# Minibinder substitutions at a surface of RecO

This site on RecO, a DNA repair protein from a Paracoccaceae bacterium, poses a mixed chemical problem. Much of it consists of loops, where nonpolar side chains lie among charged groups and exposed backbone. A binder has to cover the greasy parts while providing partners for the polar groups it takes away from water.

Target sequence: MDWQDTGFFLSAKPYGEHAAIASVMTKHHGKRSGMIWNAKSKKMASILTEGNQLSIVWRARLHELLGTFKVELEKQRTEIVFSGPIALNALNSICTLLDSLLPQFDPHRKLYTETVRLLDRINSTQNWLIDYLEWEILLLKEIGFGLDLEKCAVTNSEKNLAYISPKSGCAVSREGAGEWASKLFPLPQCMLSGKVKEQEEILDGLLITGHFLKKGFHPHSGLPKLPHSRLRLESSIRKKLPK

Starting binder, 94 residues: MKVIKLKPEEKKATSEFSFPEFRLRAEVERLSPTRVRFRATPLSPNLEVEIDYEIDFEIDGSDEALVKVPLKNLKNGQEFPLPVRIRVLNPFPI

A model of the two together, with the target as the first chain:
Amino acid sequence: MDWQDTGFFLSAKPYGEHAAIASVMTKHHGKRSGMIWNAKSKKMASILTEGNQLSIVWRARLHELLGTFKVELEKQRTEIVFSGPIALNALNSICTLLDSLLPQFDPHRKLYTETVRLLDRINSTQNWLIDYLEWEILLLKEIGFGLDLEKCAVTNSEKNLAYISPKSGCAVSREGAGEWASKLFPLPQCMLSGKVKEQEEILDGLLITGHFLKKGFHPHSGLPKLPHSRLRLESSIRKKLPK
Amino acid sequence: MKVIKLKPEEKKATSEFSFPEFRLRAEVERLSPTRVRFRATPLSPNLEVEIDYEIDFEIDGSDEALVKVPLKNLKNGQEFPLPVRIRVLNPFPI
Repeated sequence: MDWQDTGFFLSAKPYGEHAAIASVMTKHHGKRSGMIWNAKSKKMASILTEGNQLSIVWRARLHELLGTFKVELEKQRTEIVFSGPIALNALNSICTLLDSLLPQFDPHRKLYTETVRLLDRINSTQNWLIDYLEWEILLLKEIGFGLDLEKCAVTNSEKNLAYISPKSGCAVSREGAGEWASKLFPLPQCMLSGKVKEQEEILDGLLITGHFLKKGFHPHSGLPKLPHSRLRLESSIRKKLPK
Repeated sequence: MKVIKLKPEEKKATSEFSFPEFRLRAEVERLSPTRVRFRATPLSPNLEVEIDYEIDFEIDGSDEALVKVPLKNLKNGQEFPLPVRIRVLNPFPI
């Protein structure tokens, strides 16, 4: 069995002295894992960096479950690492969320395309954090926790959408909320308009998307929680807010 | 991720999932306020993968469950689980 695709590097874990098991997000084959037998070489170590775009050939012998990757670098994105903590944490968060929340083998072509777009926009446009928030909204949809922000879940009106239900992810108007408003998330207007007036709106949005992203994590014990890289992203953005 | 939703007013929801090598029909049926039946069957003509799976389960106050459908690739005999997320939507969405 074999295939060839383009993709980007998510993670690797060591396997013995020289090999690693790599995880990649591919355009046509979904999230995939594979063995890289010479992963510790200087050349390969630089290639196996989060967000790097790869040309990938995967091959498995009969009854082999994991298979082997042969990879070549198509585009490096290593400059993100040196672009400050918000950019680095966004890169780490993207790779960790995809690696954790997506099943293998299930193609997600739109999510792939929008992730590549986001990776190429990190720290290269003035307001890329709204792109990141919109990416998390897309990820939620792709994993089954999509938000319904087009009309009020109570009144069916498209007007005065002011809240989001933490239960359902549906928008609620001021009229529809009534006395329930204190139990609902305030709806940041950037999630409707795609435009940001204050950077605090991004954090308000990430509070909401983070709440629903937790539902995709199923720990053996305790409550579901976001990965550390996602929490660091939120914290680093908060540190940059005006006092 | 393959997702099927059951609306509050629906007794049964059906989705068709397409992959490069196979297609399947997924169905969710409400058995009671807290119990649902999930069924996955081959969509004809699906000759690449063995599929025939049914499970009943409790929602227990959650509007979500993750079911792993056991699939068998008939070309190479490889068995693999297909996760499907089931959303059972509440009539009271707040």

All structures and outcomes here are computed, and none has been tested in the laboratory. Each design is compared with the parent sequence, the best one up to that point.

## 1. P83Y

The binder's Pro83, in strand 7, rests against target Pro103. With tyrosine there, the design underperforms badly in silico and has no reliable placement on the target. A bulky ring may be hard to accommodate in this parent's binding arrangement.

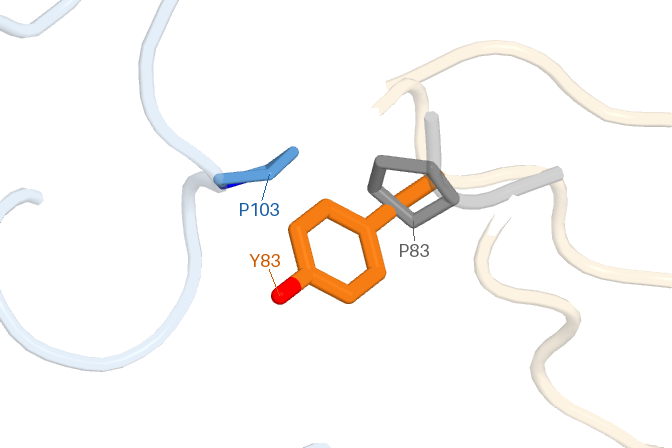
P83Y beside target Pro103, with the old side chain gray, the new one orange and target residues blue. The close-ups each come from a single predicted structure, whose polar contacts are dashed; the description keeps to bonds found in a majority of the models.

## 2. R85A and I94E

Binder Arg85 hydrogen-bonds to the backbone of target Ile143 and lies against Gly144 and Phe145. The binder's terminal Ile94 sits among target Val154, Val172, Trp180 and Leu184. The design falls far below the parent, with no trustworthy pose. Removing a hydrogen-bond donor or charging a hydrophobic contact could each be responsible.

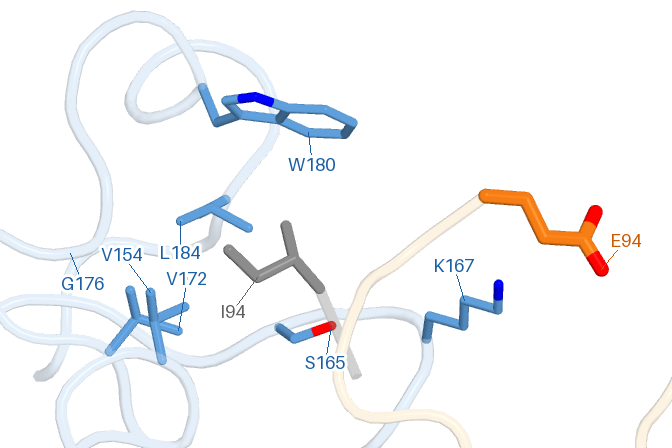
I94E overlaid on the parent's pose, near target Val154, Val172, Trp180 and Leu184.

## 3. R85N and F92H

Asparagine replaces the binder's Arg85, and histidine replaces its loop residue Phe92, which grazes target Lys167. The pair underperforms heavily, leaving the docking uncertain. Asparagine is probably too short to reach the target's Ile143 backbone, although F92H may contribute.

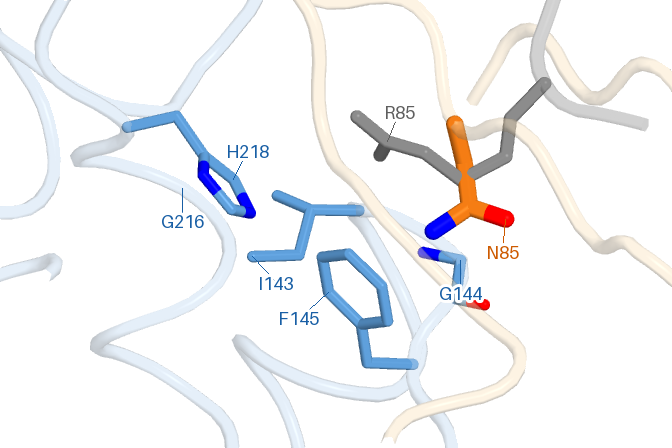
R85N near target Ile143, Gly144 and Phe145.

## 4. M1T and F19V

Binder Met1 lies against target Pro103 and Ile143, and its backbone hydrogen-bonds to Asp106 and His108. Binder Phe19, in strand 2, only brushes target Asp106. This design does much worse in silico, and no dependable complex emerges. Both replacements are smaller and beta-branched, so either may leave a gap.

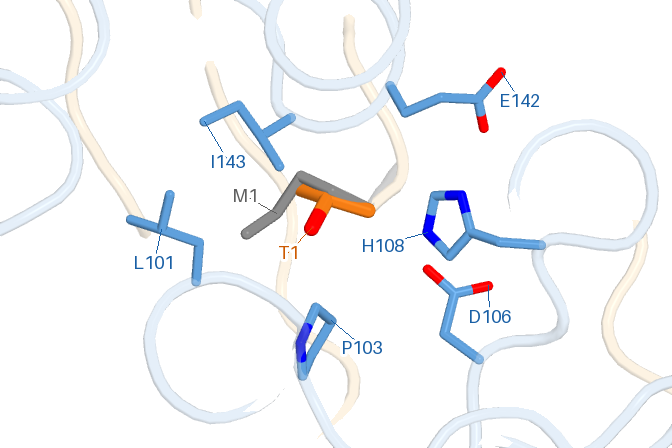
M1T overlaid on the parent's pose, near target Pro103, Asp106, His108 and Ile143.

## 5. S62V

Ser62 is a binder loop residue with no lasting target contact. Valine here underperforms by a wide margin, yet makes no contact either. Binder Lys2 and Lys5 gain polar links to target Asp106 and Asp148, respectively, while binder Pro93 loses target Ala153 and Ser165. An altered loop shape is possible, but these mixed changes do not explain so large a drop.

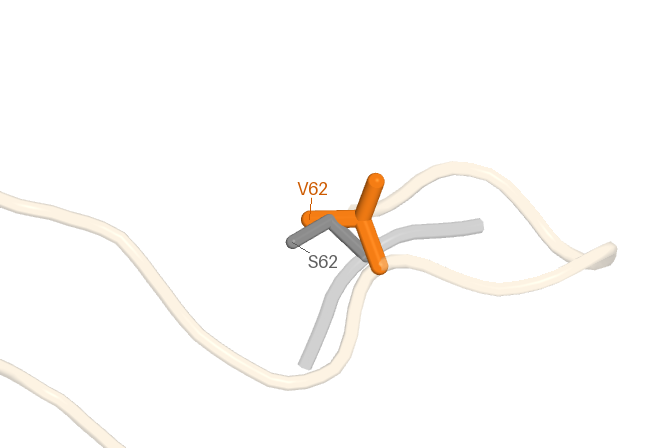
S62V, with no target residue near enough to draw.

## 6. E64L and R85E

The binder's Glu64, in strand 6, and Arg85 both lean on target Phe145. Substituting both puts the design far behind the parent, without a credible pose. Glutamate cannot donate arginine's hydrogen bond to the target backbone, a plausible cause, though the leucine's effect cannot be separated out.

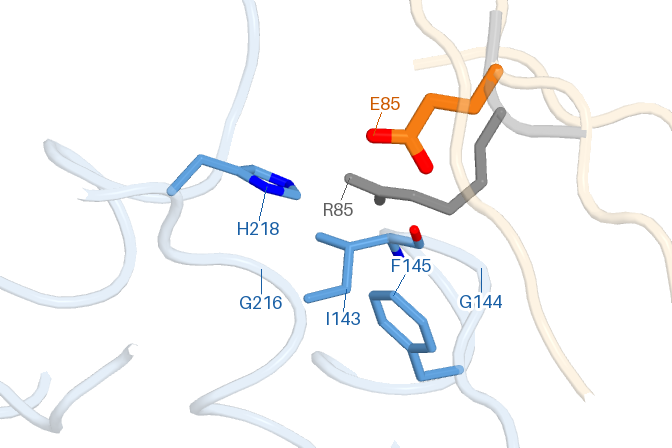
R85E overlaid on the parent's pose, near target Ile143, Gly144 and Phe145.

## 7. P81I

Binder Pro81, in strand 7, has no persistent contact with RecO. The isoleucine design performs on a par with the parent and is not kept. Ile81 also stays clear of the target, which may explain the tolerance. Contacts gained elsewhere, including binder Phe80 with target Phe105, bring no net benefit.

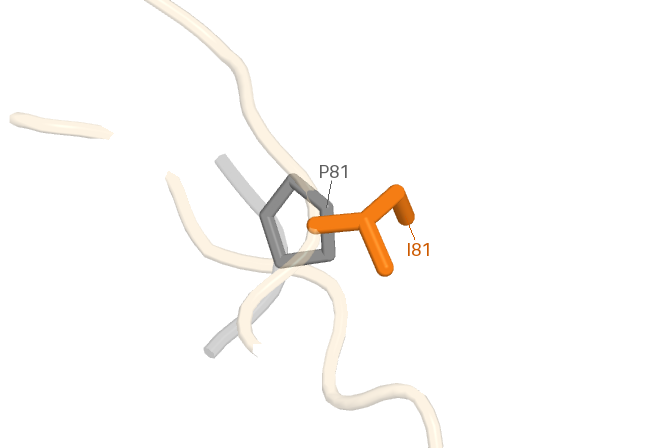
P81I, with no target residue close by.

## 8. F19M and N76V

Both original residues make glancing contacts: binder Phe19 with target Asp106, and binder Asn76 with target Met1, Leu62 and His63. In silico, the design underperforms severely and its placement is unreliable. Such light contacts explain little, so an effect on the binder's own structure is possible.

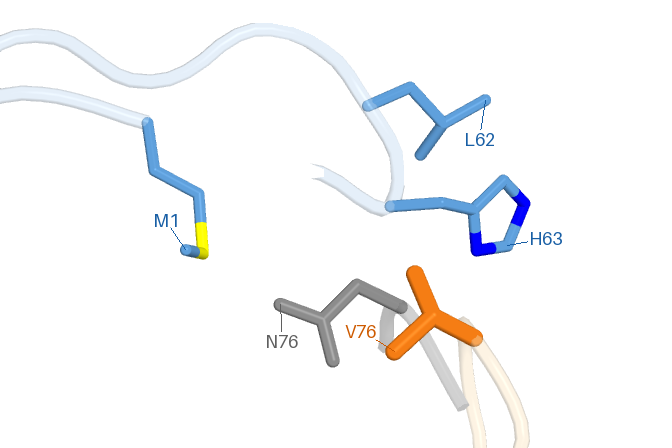
N76V overlaid on the parent's pose, near target Met1, Leu62 and His63.

## 9. P83L and R87I

Binder Pro83 touches target Pro103, while Arg87, farther along strand 7, hydrogen-bonds to the backbone of target Gly144 and lies on Phe145. The result is much poorer than the parent, with no settled binding mode. Isoleucine offers no side-chain hydrogen bond, but the leucine may share the blame.

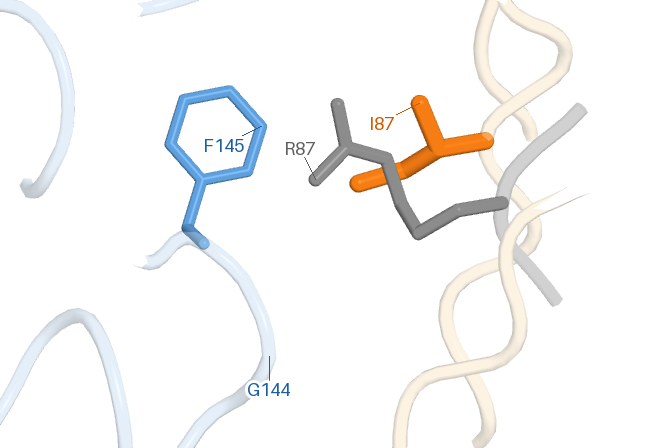
R87I near target Gly144 and Phe145.

## 10. K2N

Lys2, in the binder's first strand, forms a salt bridge with target Asp106. Asparagine alone makes the design underperform sharply, and the pose becomes doubtful. The shorter, neutral side chain cannot form that ion pair, which suggests the charge helps locate the binder.

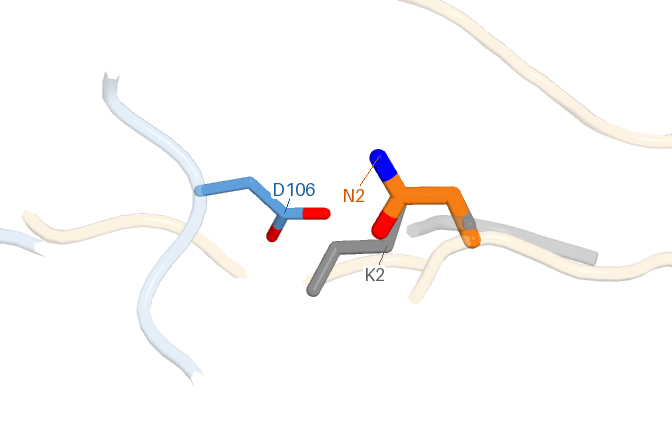
K2N overlaid on the parent's pose, beside target Asp106.

## 11. N76Q

The binder's loop residue Asn76 skims target Met1, Leu62 and His63. Lengthening it by one methylene underperforms in silico. Gln76 grazes only target Met1, and binder Pro93 loses a backbone hydrogen bond to target Ser168. The longer amide may nudge the binder out of position.

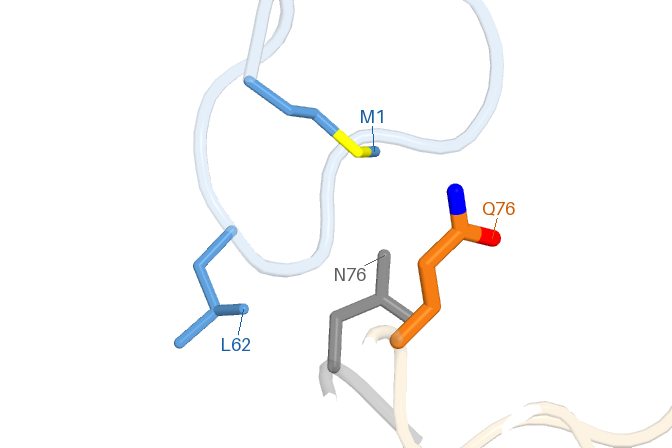
N76Q near target Met1 and Leu62.

## 12. K2E and Q78G

Binder Lys2 pairs with target Asp106, and binder Gln78, in strand 7, rests on target Leu65. This design trails the parent by a long way and finds no convincing pose. Glutamate would repel the aspartate, consistent with design 10, while glycine could also loosen the strand.

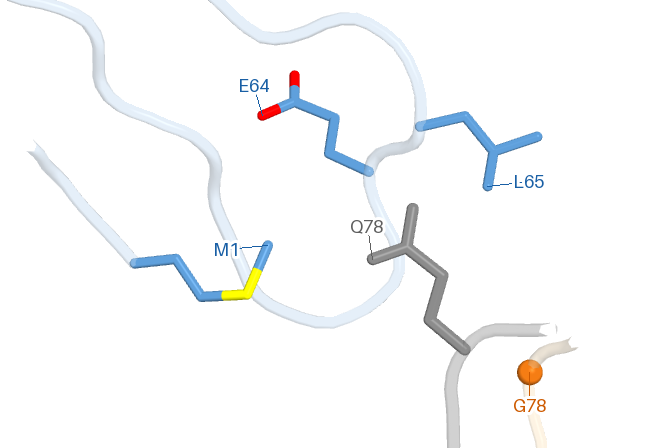
Q78G overlaid on the parent's pose, near target Met1, Glu64 and Leu65.

## 13. E64Y and I86V

Binder Glu64 lies against target Phe145, whereas binder Ile86, in strand 7, makes no regular target contact. The design outperforms in silico and becomes the parent sequence.

The pose shifts, with Tyr64 contacting target Phe145 and Lys215 and hydrogen-bonding to the Ser168 backbone. Binder Lys5 and Asp63 form salt bridges with target Asp148 and Lys167, respectively. Binder Arg87 gives up target Gly144 and Phe145, and binder Pro93 leaves Ala153. An aromatic ring likely suits Phe145 better than a carboxylate does, but Val86, though still away from the target, may also help.

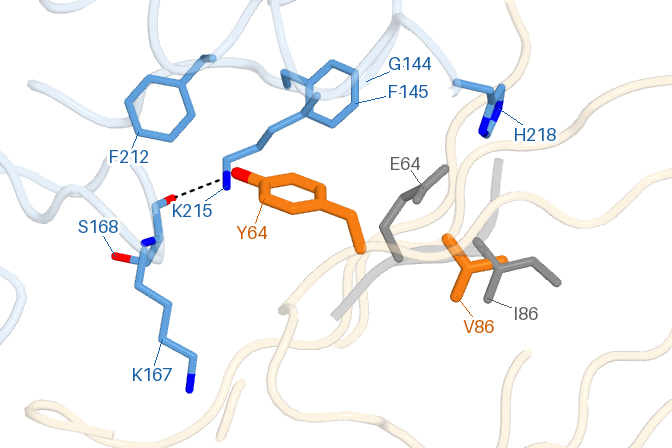
E64Y and I86V, with target residues including Phe145, Lys167, Ser168 and Lys215.

## 14. R85Q

Binder Arg85 still bonds to the backbone of target Ile143 and covers Gly144 and Phe145. Glutamine underperforms markedly. It keeps the hydrogen bond but loses the packing, and the binder moves. Despite new contacts elsewhere, binder Val3, Lys5 and Asp63 lose contacts with target Gly144, Asp148 and Lys167, respectively. The hydrogen bond alone seems insufficient, so arginine's length, flat guanidinium group or charge probably matters too.

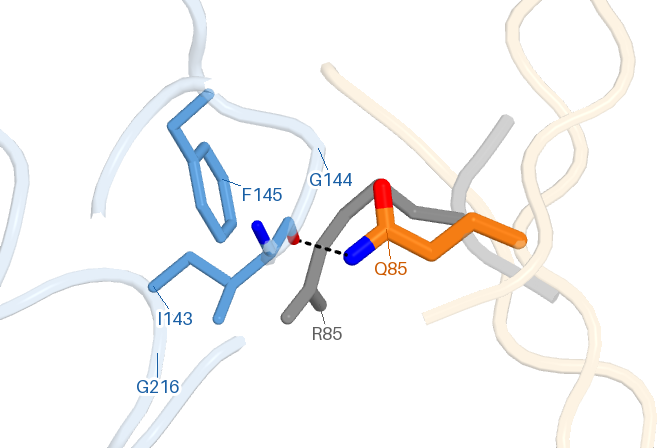
R85Q near target Ile143, Gly144 and Phe145.

## 15. P83Y

The substitution from design 1 returns on the current parent, where binder Pro83 still meets target Pro103. This time it outperforms in silico and is carried forward. Tyr83 keeps the same partner, and aromatic rings often stack well on proline. The backgrounds differ only by E64Y and I86V, so their shifted pose may make room for the ring.

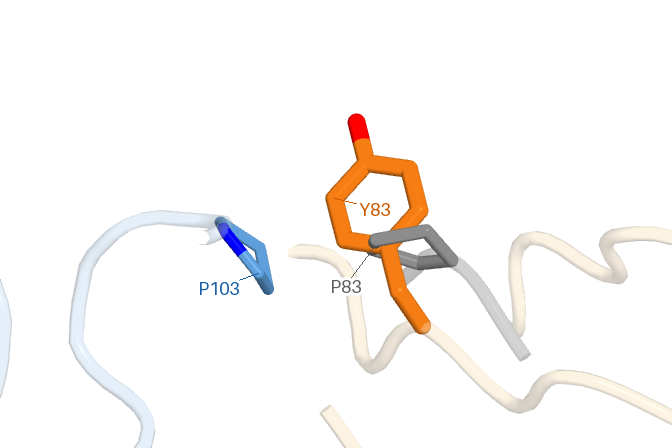
P83Y beside target Pro103.

## 16. A13K and F22L

Neither Ala13, in the binder's strand 2, nor Phe22, in strand 3, holds a contact with RecO. Together the substitutions outperform the parent, and both are kept. The new residues also stay off the target, so contacts do not explain the gain. An effect on the binder's fold is conceivable.

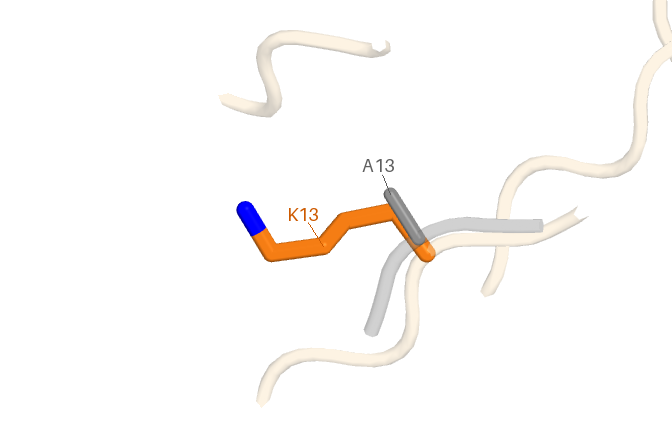
A13K, with no target residue within drawing range.

## 17. Y64K

Binder Tyr64 now sits against target Phe145 and Lys215. With lysine, the design underperforms drastically and cannot be placed with confidence. Losing the ring and putting a positive charge near Lys215 are both likely costs, which supports a role for tyrosine in design 13.

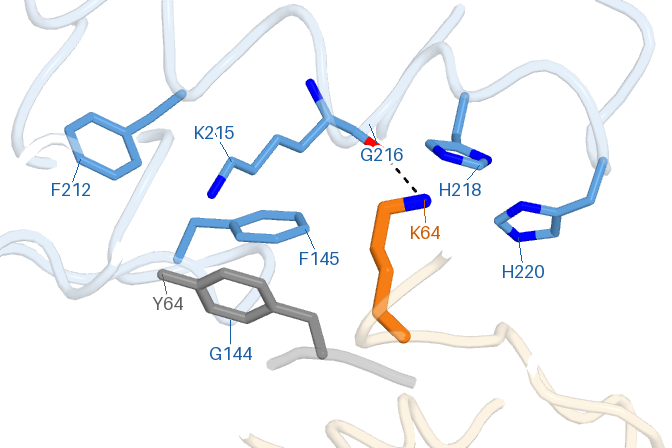
Y64K near target Phe145, Phe212 and Lys215.

## 18. L89M and P93S

Binder Leu89, in strand 7, touches target Cys170, and Pro93, in the binder's tail, lies against target Trp180. The design fares far worse in silico, with no well-supported pose. Serine gives up proline's rigidity and ring contact, and methionine is more flexible than leucine, so either could be the cause.

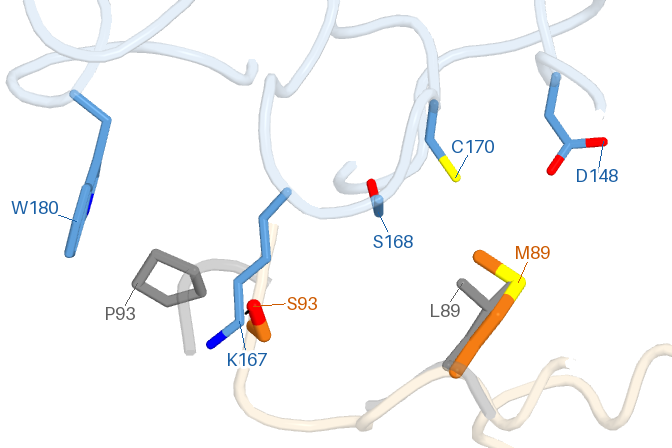
L89M and P93S, with target residues including Cys170 and Trp180.

## What this target wants from a binder

Design 16 is the best overall, carrying A13K, F22L, E64Y, P83Y and I86V. It far outperforms the starting binder in silico, and its interface is predicted with confidence.

Final sequence: MKVIKLKPEEKKKTSEFSFPELRLRAEVERLSPTRVRFRATPLSPNLEVEIDYEIDFEIDGSDYALVKVPLKNLKNGQEFPLYVRVRVLNPFPI

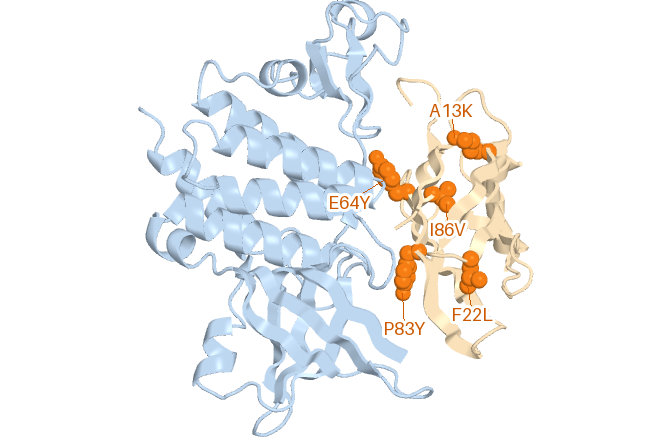
The final complex, with the target pale blue, the binder pale orange and side chains that differ from the start as orange spheres.

The predictions favor basic side chains at two binder positions: Lys2 paired with target Asp106, and Arg85 along the target's Ile143–Phe145 segment. Single substitutions support both. They also favor tyrosine at binder position 64, against target Phe145 and Lys215, and at position 83, against Pro103, although Tyr83 helps only once E64Y and I86V are present.

Other features of the final model are not tested individually. Binder Lys5 and Arg87 pair with target Asp148, Arg87 also bonds to the Gly146 and Ser168 backbone, and binder Asp63 pairs with target Lys167. Nonpolar binder residues cover the greasy patches: Met1 on target Pro103 and Ile143, Phe19 on Phe105, Leu89 on Cys170, and Pro93 on Trp180. Binder Phe92 takes over the target's Val154, Val172, Trp180 and Leu184, initially covered by Ile94.

The predictions disfavor removing the positive charge at binder position 2, shortening Arg85, placing lysine at 64 and, at least in the starting background, valine at 62 or glutamine at 76. They also favor retesting substitutions after the pose shifts, since the same side chain can hurt one parent and help another.